# Nanobody interface replacements against Acyl-CoA from unclassified Bacteroidetes-phylum bacteria (Bacteroidota)

Target, the protein annotated as Acyl-CoA, or possibly one domain of it: MLNDRQILFGGNILKWMDEVAYITATRLLKQGVVTISVGNINFIKPFGLGDIIELIGNVTKIGSVKVEVSVMAYRESTETGLKEKAACAKFCFAAVDELNVPKRIDMNKIESQ

Starting nanobody, numbered sequentially along the chain: QVQLVESGGGLVQAGGSLRLSCAASGSFGIVLLVGWYRQAPGKQRELVATIFNDGDINYADSVKGRFTISRDNAKNTVYLQMNSLKPEDTAVYYCRHLVYRGGRNYDYWGQGTQVTVSS

Predicted starting complex, target first:
Amino acid sequence: MLNDRQILFGGNILKWMDEVAYITATRLLKQGVVTISVGNINFIKPFGLGDIIELIGNVTKIGSVKVEVSVMAYRESTETGLKEKAACAKFCFAAVDELNVPKRIDMNKIESQ
Amino acid sequence: QVQLVESGGGLVQAGGSLRLSCAASGSFGIVLLVGWYRQAPGKQRELVATIFNDGDINYADSVKGRFTISRDNAKNTVYLQMNSLKPEDTAVYYCRHLVYRGGRNYDYWGQGTQVTVSS
Repeated sequence: MLNDRQILFGGNILKWMDEVAYITATRLLKQGVVTISVGNINFIKPFGLGDIIELIGNVTKIGSVKVEVSVMAYRESTETGLKEKAACAKFCFAAVDELNVPKRIDMNKIESQ
Repeated sequence: QVQLVESGGGLVQAGGSLRLSCAASGSFGIVLLVGWYRQAPGKQRELVATIFNDGDINYADSVKGRFTISRDNAKNTVYLQMNSLKPEDTAVYYCRHLVYRGGRNYDYWGQGTQVTVSS
């Protein structure tokens, strides 16, 4: 992890963004999902080891069996307090049953929290 | 906050047609789906039709082939064209918008519009 001690590798950030996207999708759907694609990946700014990283997932699309979550990663400098967009990606999930077979999303179960 | 106003309901003879409209106003996040539901007296509210924001459309089996859901994004209006109406279609019809904003889903419903189909 430490070949450039001040910079995190993009793969690590993308893994965390995927986890946030998964949580975001399951909170909406209340059912199992699997990742089927990741797209629109953009690494805008590097992350330093001293930076605070904030990951925010937002549901951007839904269909009969699929949901798309956009994740924005922000970096905040502990020295300046500057917070800025540093990475983004879109994660597409399919709704699945306990056997990972595609399952239609039940719109009657998605209600206000 | 989103406000939904339904219109176009009324009394119609069996075999007739009605077109419902749902005008949306107010602040929006991302609208994930829009839809129509109906509730007959003494019954649970049931899904009639949904447009997902990816373009998929789903209909209840009981209305498939007779009803068409559509939308006009410029007017923020959702329509339900109801053809070949049956007395069983008599209900209060509600417009639904499911909105995602700030990590939360918000479910908005209109006041309802009465549709009565006489035999």

All structures and binding changes described here are computational predictions, unconfirmed by measurement.

## Contacts along the target's strand

The first design, N53V in the binder's CDR2, is predicted to be severely damaging. In the parent, here the starting nanobody, N53 hydrogen-bonds to the backbone of target T60 and I62 and rests against K61. Valine has no polar side-chain atoms to continue this bonding, which may explain why no reliable binding arrangement emerges.

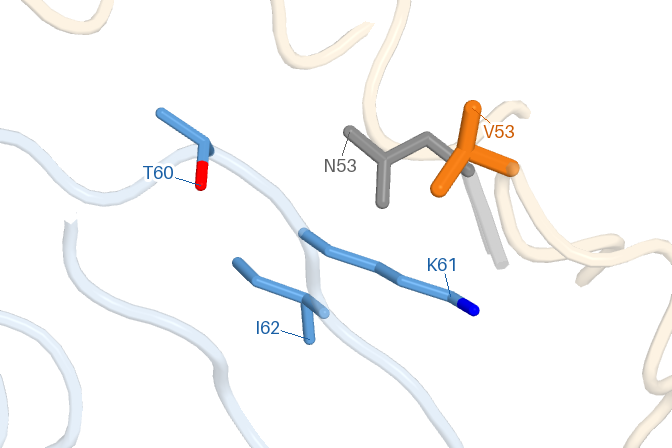
N53V near target T60, K61 and I62, with the old side chain gray, the new one orange and target residues blue. Only one of the repeated predictions is pictured each time, with dashes for its possible hydrogen bonds; the text counts only contacts that most of the models share.

N53L is also expected to hurt badly, and the complex cannot be modelled with confidence. Leucine is close to asparagine in size and shape, so the likely problem is the loss of the amide facing the target backbone.

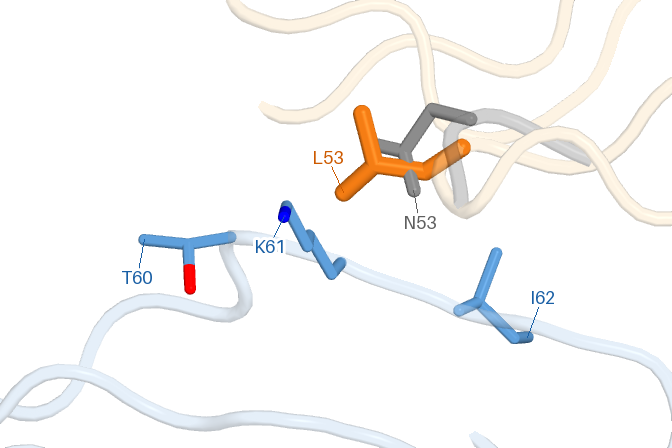
N53L laid onto the parent's pose, with target T60, K61 and I62.

In CDR1, L32V is predicted to do major damage. The parent's L32 sits against the hydrophobic target residues L28, V59 and I62. Valine is shorter and branches nearer the backbone, so it may not reach them, although the placement of this design is too uncertain to tell.

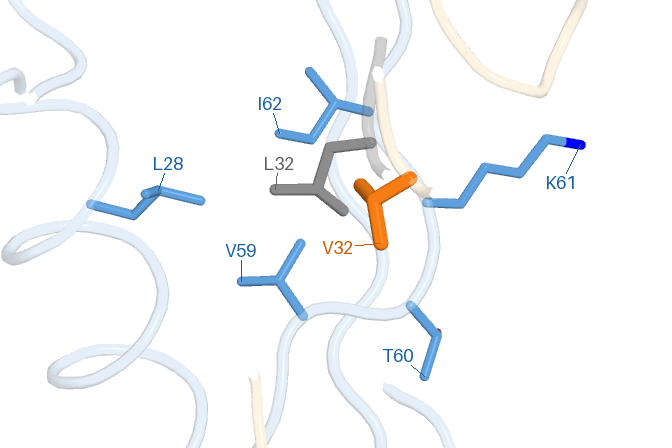
L32V with target L28 and V59 through I62.

The CDR3 replacement Y100F is predicted to be tolerated, with no clear gain, and the parent is retained. Y100 hydrogen-bonds to the backbone of target G57 and touches N58 and V59. Phenylalanine keeps only the N58 contact, while binder R104 newly meets target Q113. The tyrosine hydroxyl thus appears dispensable.

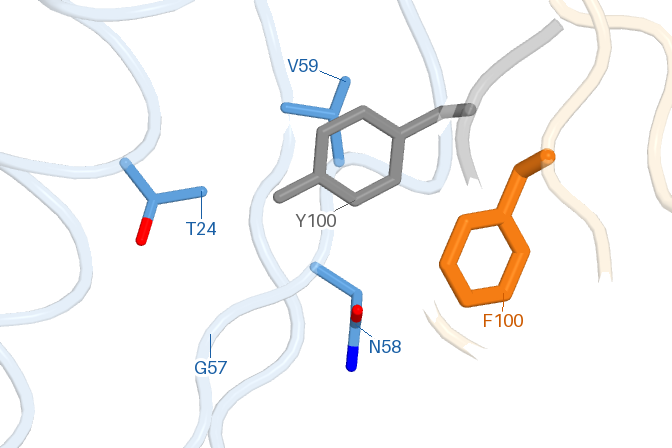
Y100F with target T24, G57, N58 and V59.

A large loss of binding is expected from L32A, which yields no dependable model of the complex. A methyl group probably leaves empty much of the space that leucine fills against target L28, V59 and I62.

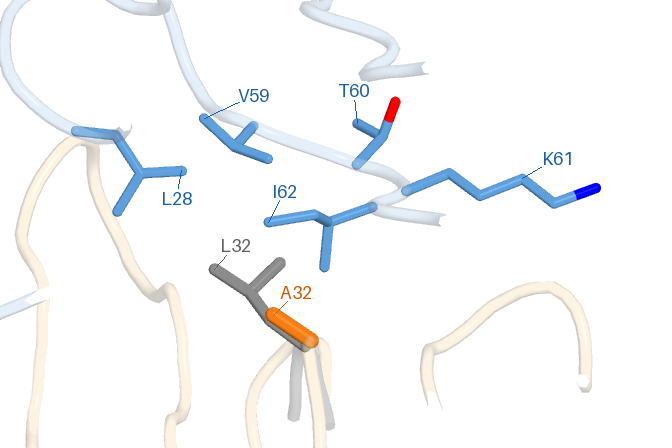
L32A beside target L28 and V59 through I62.

L32S is likewise predicted to be highly damaging and leaves the binder's position unresolved. Serine is both small and polar, presumably a poor match for the nonpolar side chains that leucine covers.

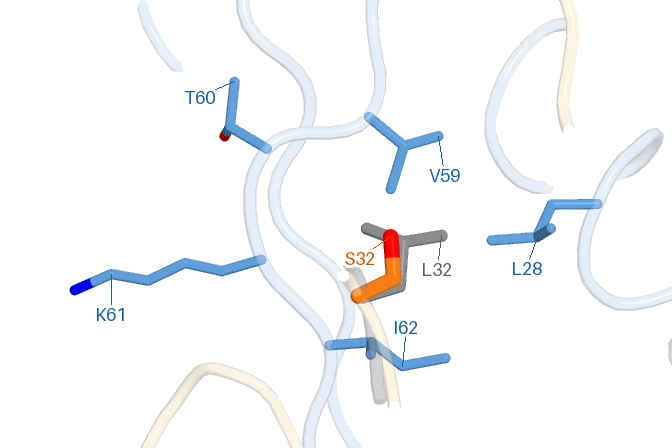
L32S superposed on the parent's pose, with target L28 and V59 through I62.

## CDR2 and CDR3 at the target's loops

D54N in CDR2 is predicted to be advantageous, and this design becomes the parent. Both aspartate and asparagine make a backbone-to-backbone hydrogen bond with target I62 and lie against I62 and G63, so the contacts do not explain the gain. One possibility is that a neutral amide costs less to shield from water than a carboxylate.

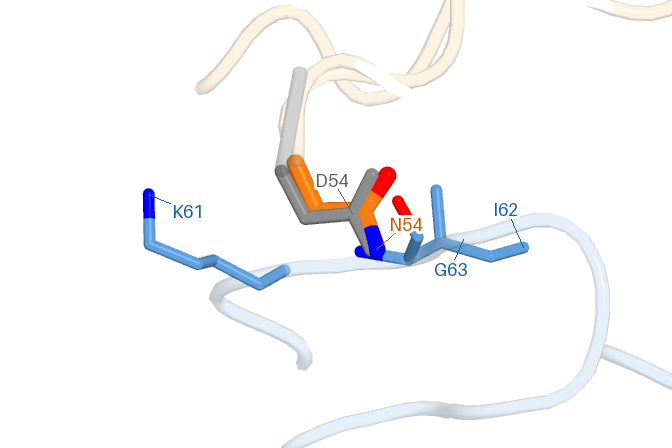
D54N with target K61, I62 and G63.

N105Y in CDR3 is expected neither to help nor to hurt, and is not kept. The parent's N105 hydrogen-bonds to the target's C-terminal tail, at the E111 backbone and at Q113. Tyrosine instead lies against L28 and V59 and bonds to the V59 backbone. Meanwhile, binder L32 loses target L28 and binder Y100 loses target V59, so the new contacts may merely substitute for old ones.

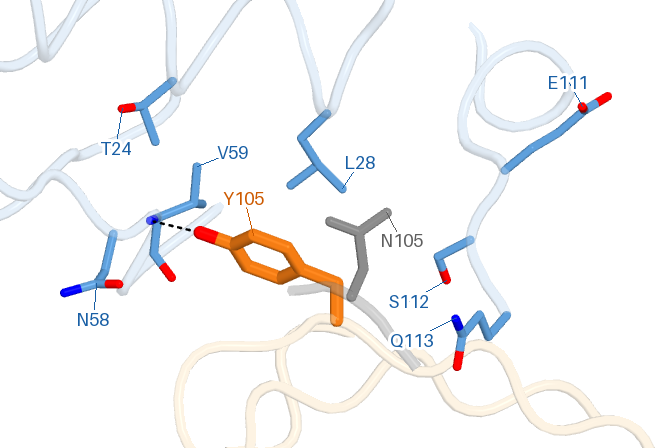
N105Y with target T24, L28, N58, V59 and E111 through Q113.

The CDR2 replacement D56S is expected to hurt severely, and no convincing bound position is found. D56 lies against target G63 and S64, hydrogen-bonding to both the backbone and the side chain of S64. Serine is polar too, but probably lacks the reach and the accepting capacity of the carboxylate.

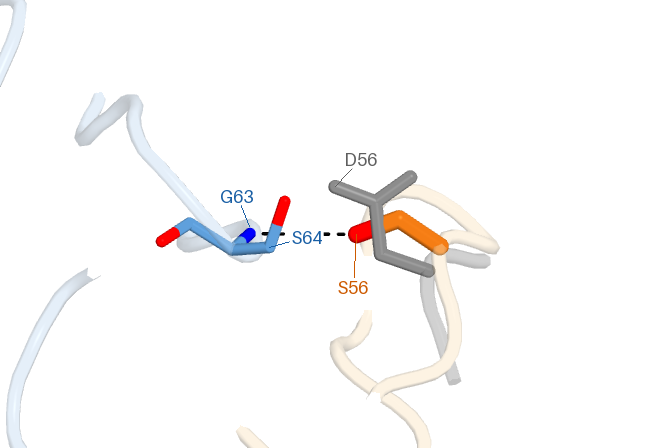
D56S with target G63 and S64.

## The strand and its adjoining loop

L32E is predicted to be very damaging, again without a trustworthy structure. Glutamate would bring a charge to where leucine meets target L28, V59 and I62, and these side chains offer nothing to compensate for its removal from water.

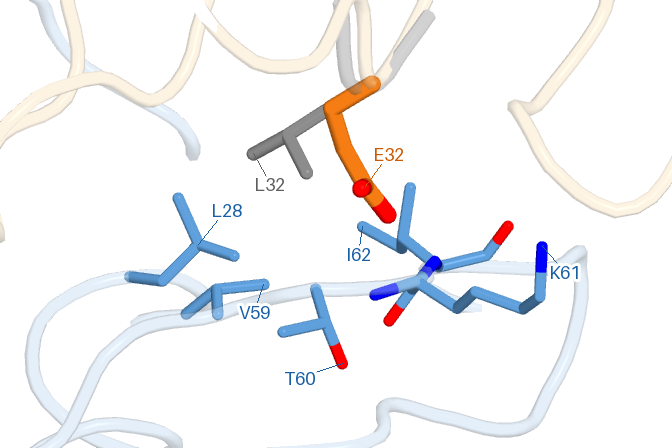
L32E laid onto the parent's pose, near target L28 and V59 through I62.

N53S is expected to hurt, though more moderately than the hydrophobic replacements at this position. Serine still hydrogen-bonds to the backbone of target I62, but the T60 bond and the K61 contact disappear. Binder framework residue L47 newly touches target M107. A hydroxyl seems to do only part of the work of the longer amide.

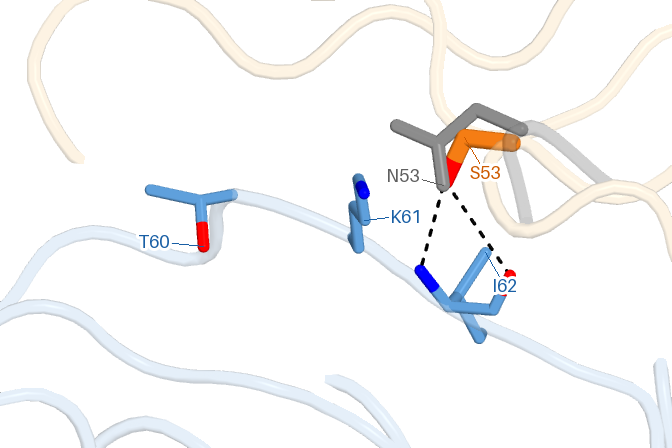
N53S with target T60, K61 and I62.

For F52D in CDR2, the prediction is heavy damage. F52 spans target I62, G63, S64 and M107, whereas aspartate contacts only M107, and the binder shifts. Binder L32 leaves target L28 and V59 for M107 and I110, binder I30 meets V59, and binder N53 loses its bond to T60. The aromatic ring probably helps hold the neighboring contacts in register.

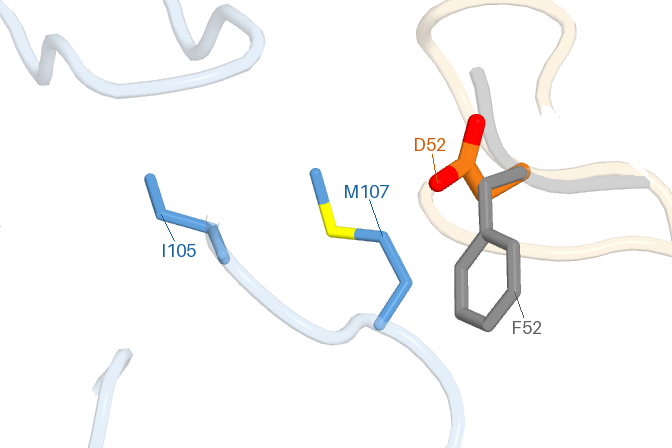
F52D with the old binder laid onto the new pose, showing target I105 and M107.

## CDR3 and CDR1 between the strand and the tail

L98F in CDR3 is predicted to be tolerated without benefit, so leucine stays. L98 touches target I110, and the larger ring extends to L28 and E111 as well. Nearby, binder L32 trades target L28 for T60, and binder Y100 gains a hydrogen bond to target N58 while losing V59. With these and other rearrangements, gains and losses appear to cancel.

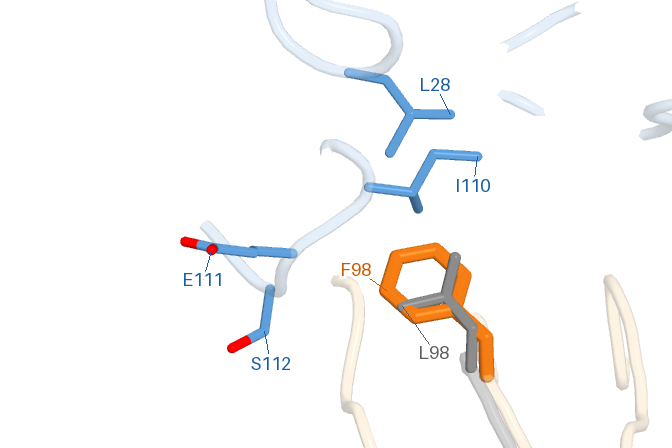
L98F with target L28, I110, E111 and S112.

N105R is expected to leave binding about the same and is not adopted. Arginine gives up the bonds to target Q113, forms a salt bridge with E111, bonds to the L28 backbone and touches M107. However, binder F52 loses target M107, and binder R96 and L98 lose target I110, though L98 picks up M107 and binder W109 picks up I110. As with tyrosine, a longer side chain seems mainly to redistribute contacts.

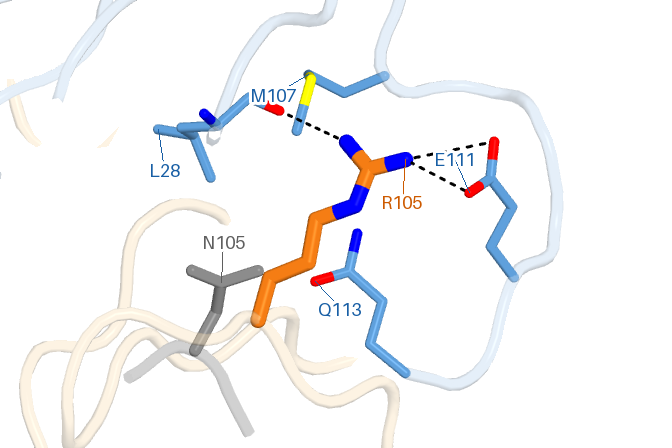
N105R with target L28, M107, E111 and Q113.

Y100L is expected to help and joins D54N in the parent. Leucine gives up the target G57 hydrogen bond and the V59 contact, keeps N58 and reaches T60. Binder L32 moves from target L28 toward T60, binder N54 meets K61, and binder N105 loses backbone bonds to the tail. Since phenylalanine brings no gain, removing the hydroxyl is probably not enough. A smaller, nonaromatic side chain may fit the strand better.

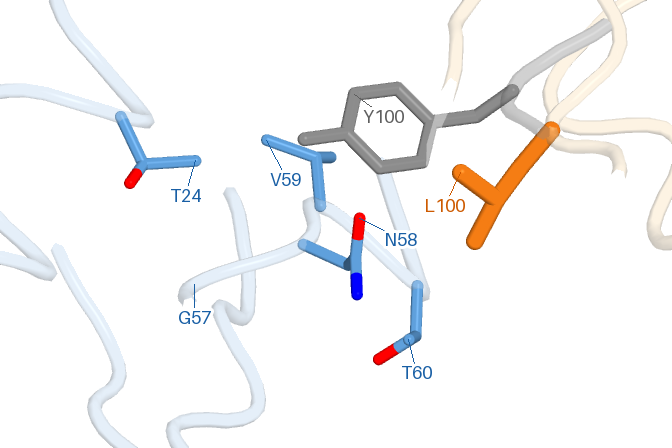
Y100L with target T24 and G57 through T60.

L32W is predicted to be strongly damaging, and the binder cannot be placed reliably. In this parent, L32 rests on target V59 and T60, where an indole may be too bulky. Together with the smaller and charged replacements, this suggests a site that selects for shape as well as hydrophobicity.

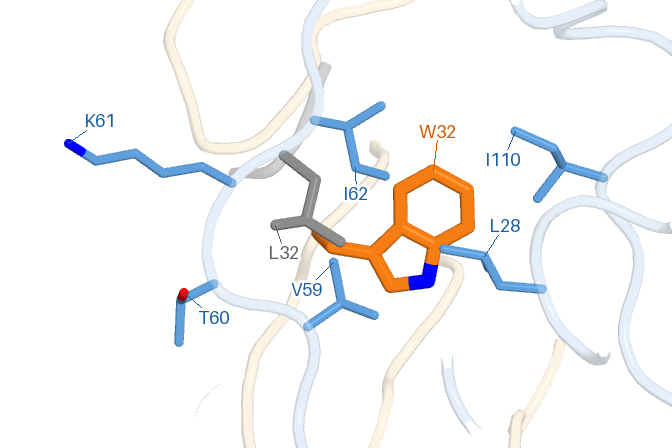
L32W with target L28, V59 through I62, and I110.

The CDR3 replacement D107V is predicted to be advantageous and is carried forward. The parent's D107 only touches target S112. Valine lies against I110 and E111, and its backbone hydrogen-bonds to S112. Binder N105 regains backbone bonding with target Q113, while binder N58 loses a hydrogen bond to target R104. The gain may come from covering I110 with a nonpolar group and removing a negative charge near E111.

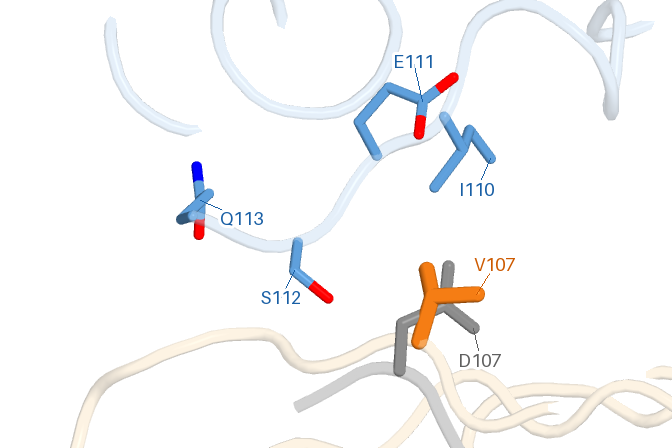
D107V with target I110 through Q113.

## The complex and the target's preferences

The best design, D54N/Y100L/D107V, has a confidently modelled interface and is predicted to bind far better than the starting nanobody.

Final sequence: QVQLVESGGGLVQAGGSLRLSCAASGSFGIVLLVGWYRQAPGKQRELVATIFNNGDINYADSVKGRFTISRDNAKNTVYLQMNSLKPEDTAVYYCRHLVLRGGRNYVYWGQGTQVTVSS

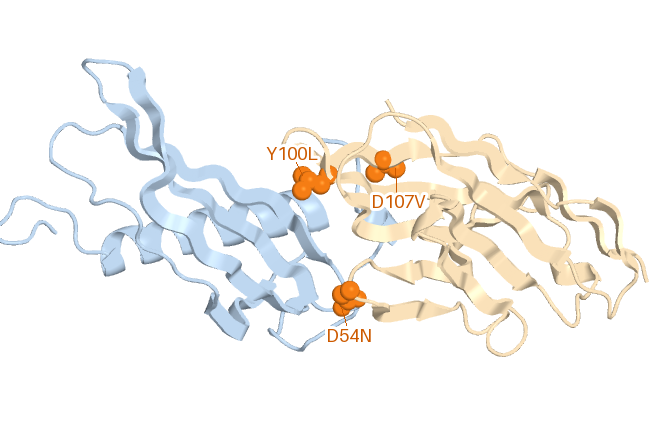
The whole final complex, with the target pale blue, the binder pale orange and side chains that differ from the start as orange spheres.

The predictions favor a binder that grips the target from V59 to S64 through L32, F52, N53 and D56. Position 32 prefers leucine over every smaller, polar, charged or bulkier residue tried. Position 52 appears to need a broad nonpolar side chain across target I62 to S64 and M107. Position 53 favors an amide that reaches the T60 and I62 backbone, and position 56 a carboxylate at S64. Hydrophobic replacements at 53, aspartate at 52 and serine at 53 or 56 are best avoided.

Around this core, the predictions favor neutral asparagine at binder position 54, leucine over an aromatic ring at 100, and valine over aspartate at 107, beside target I110 and E111. Binder R96 bonds to the backbone of target M107 and I110, but its importance is untested. Positions 98 and 105 accept the larger side chains tried without a predicted gain, so added contacts there may count for little when neighboring ones are lost.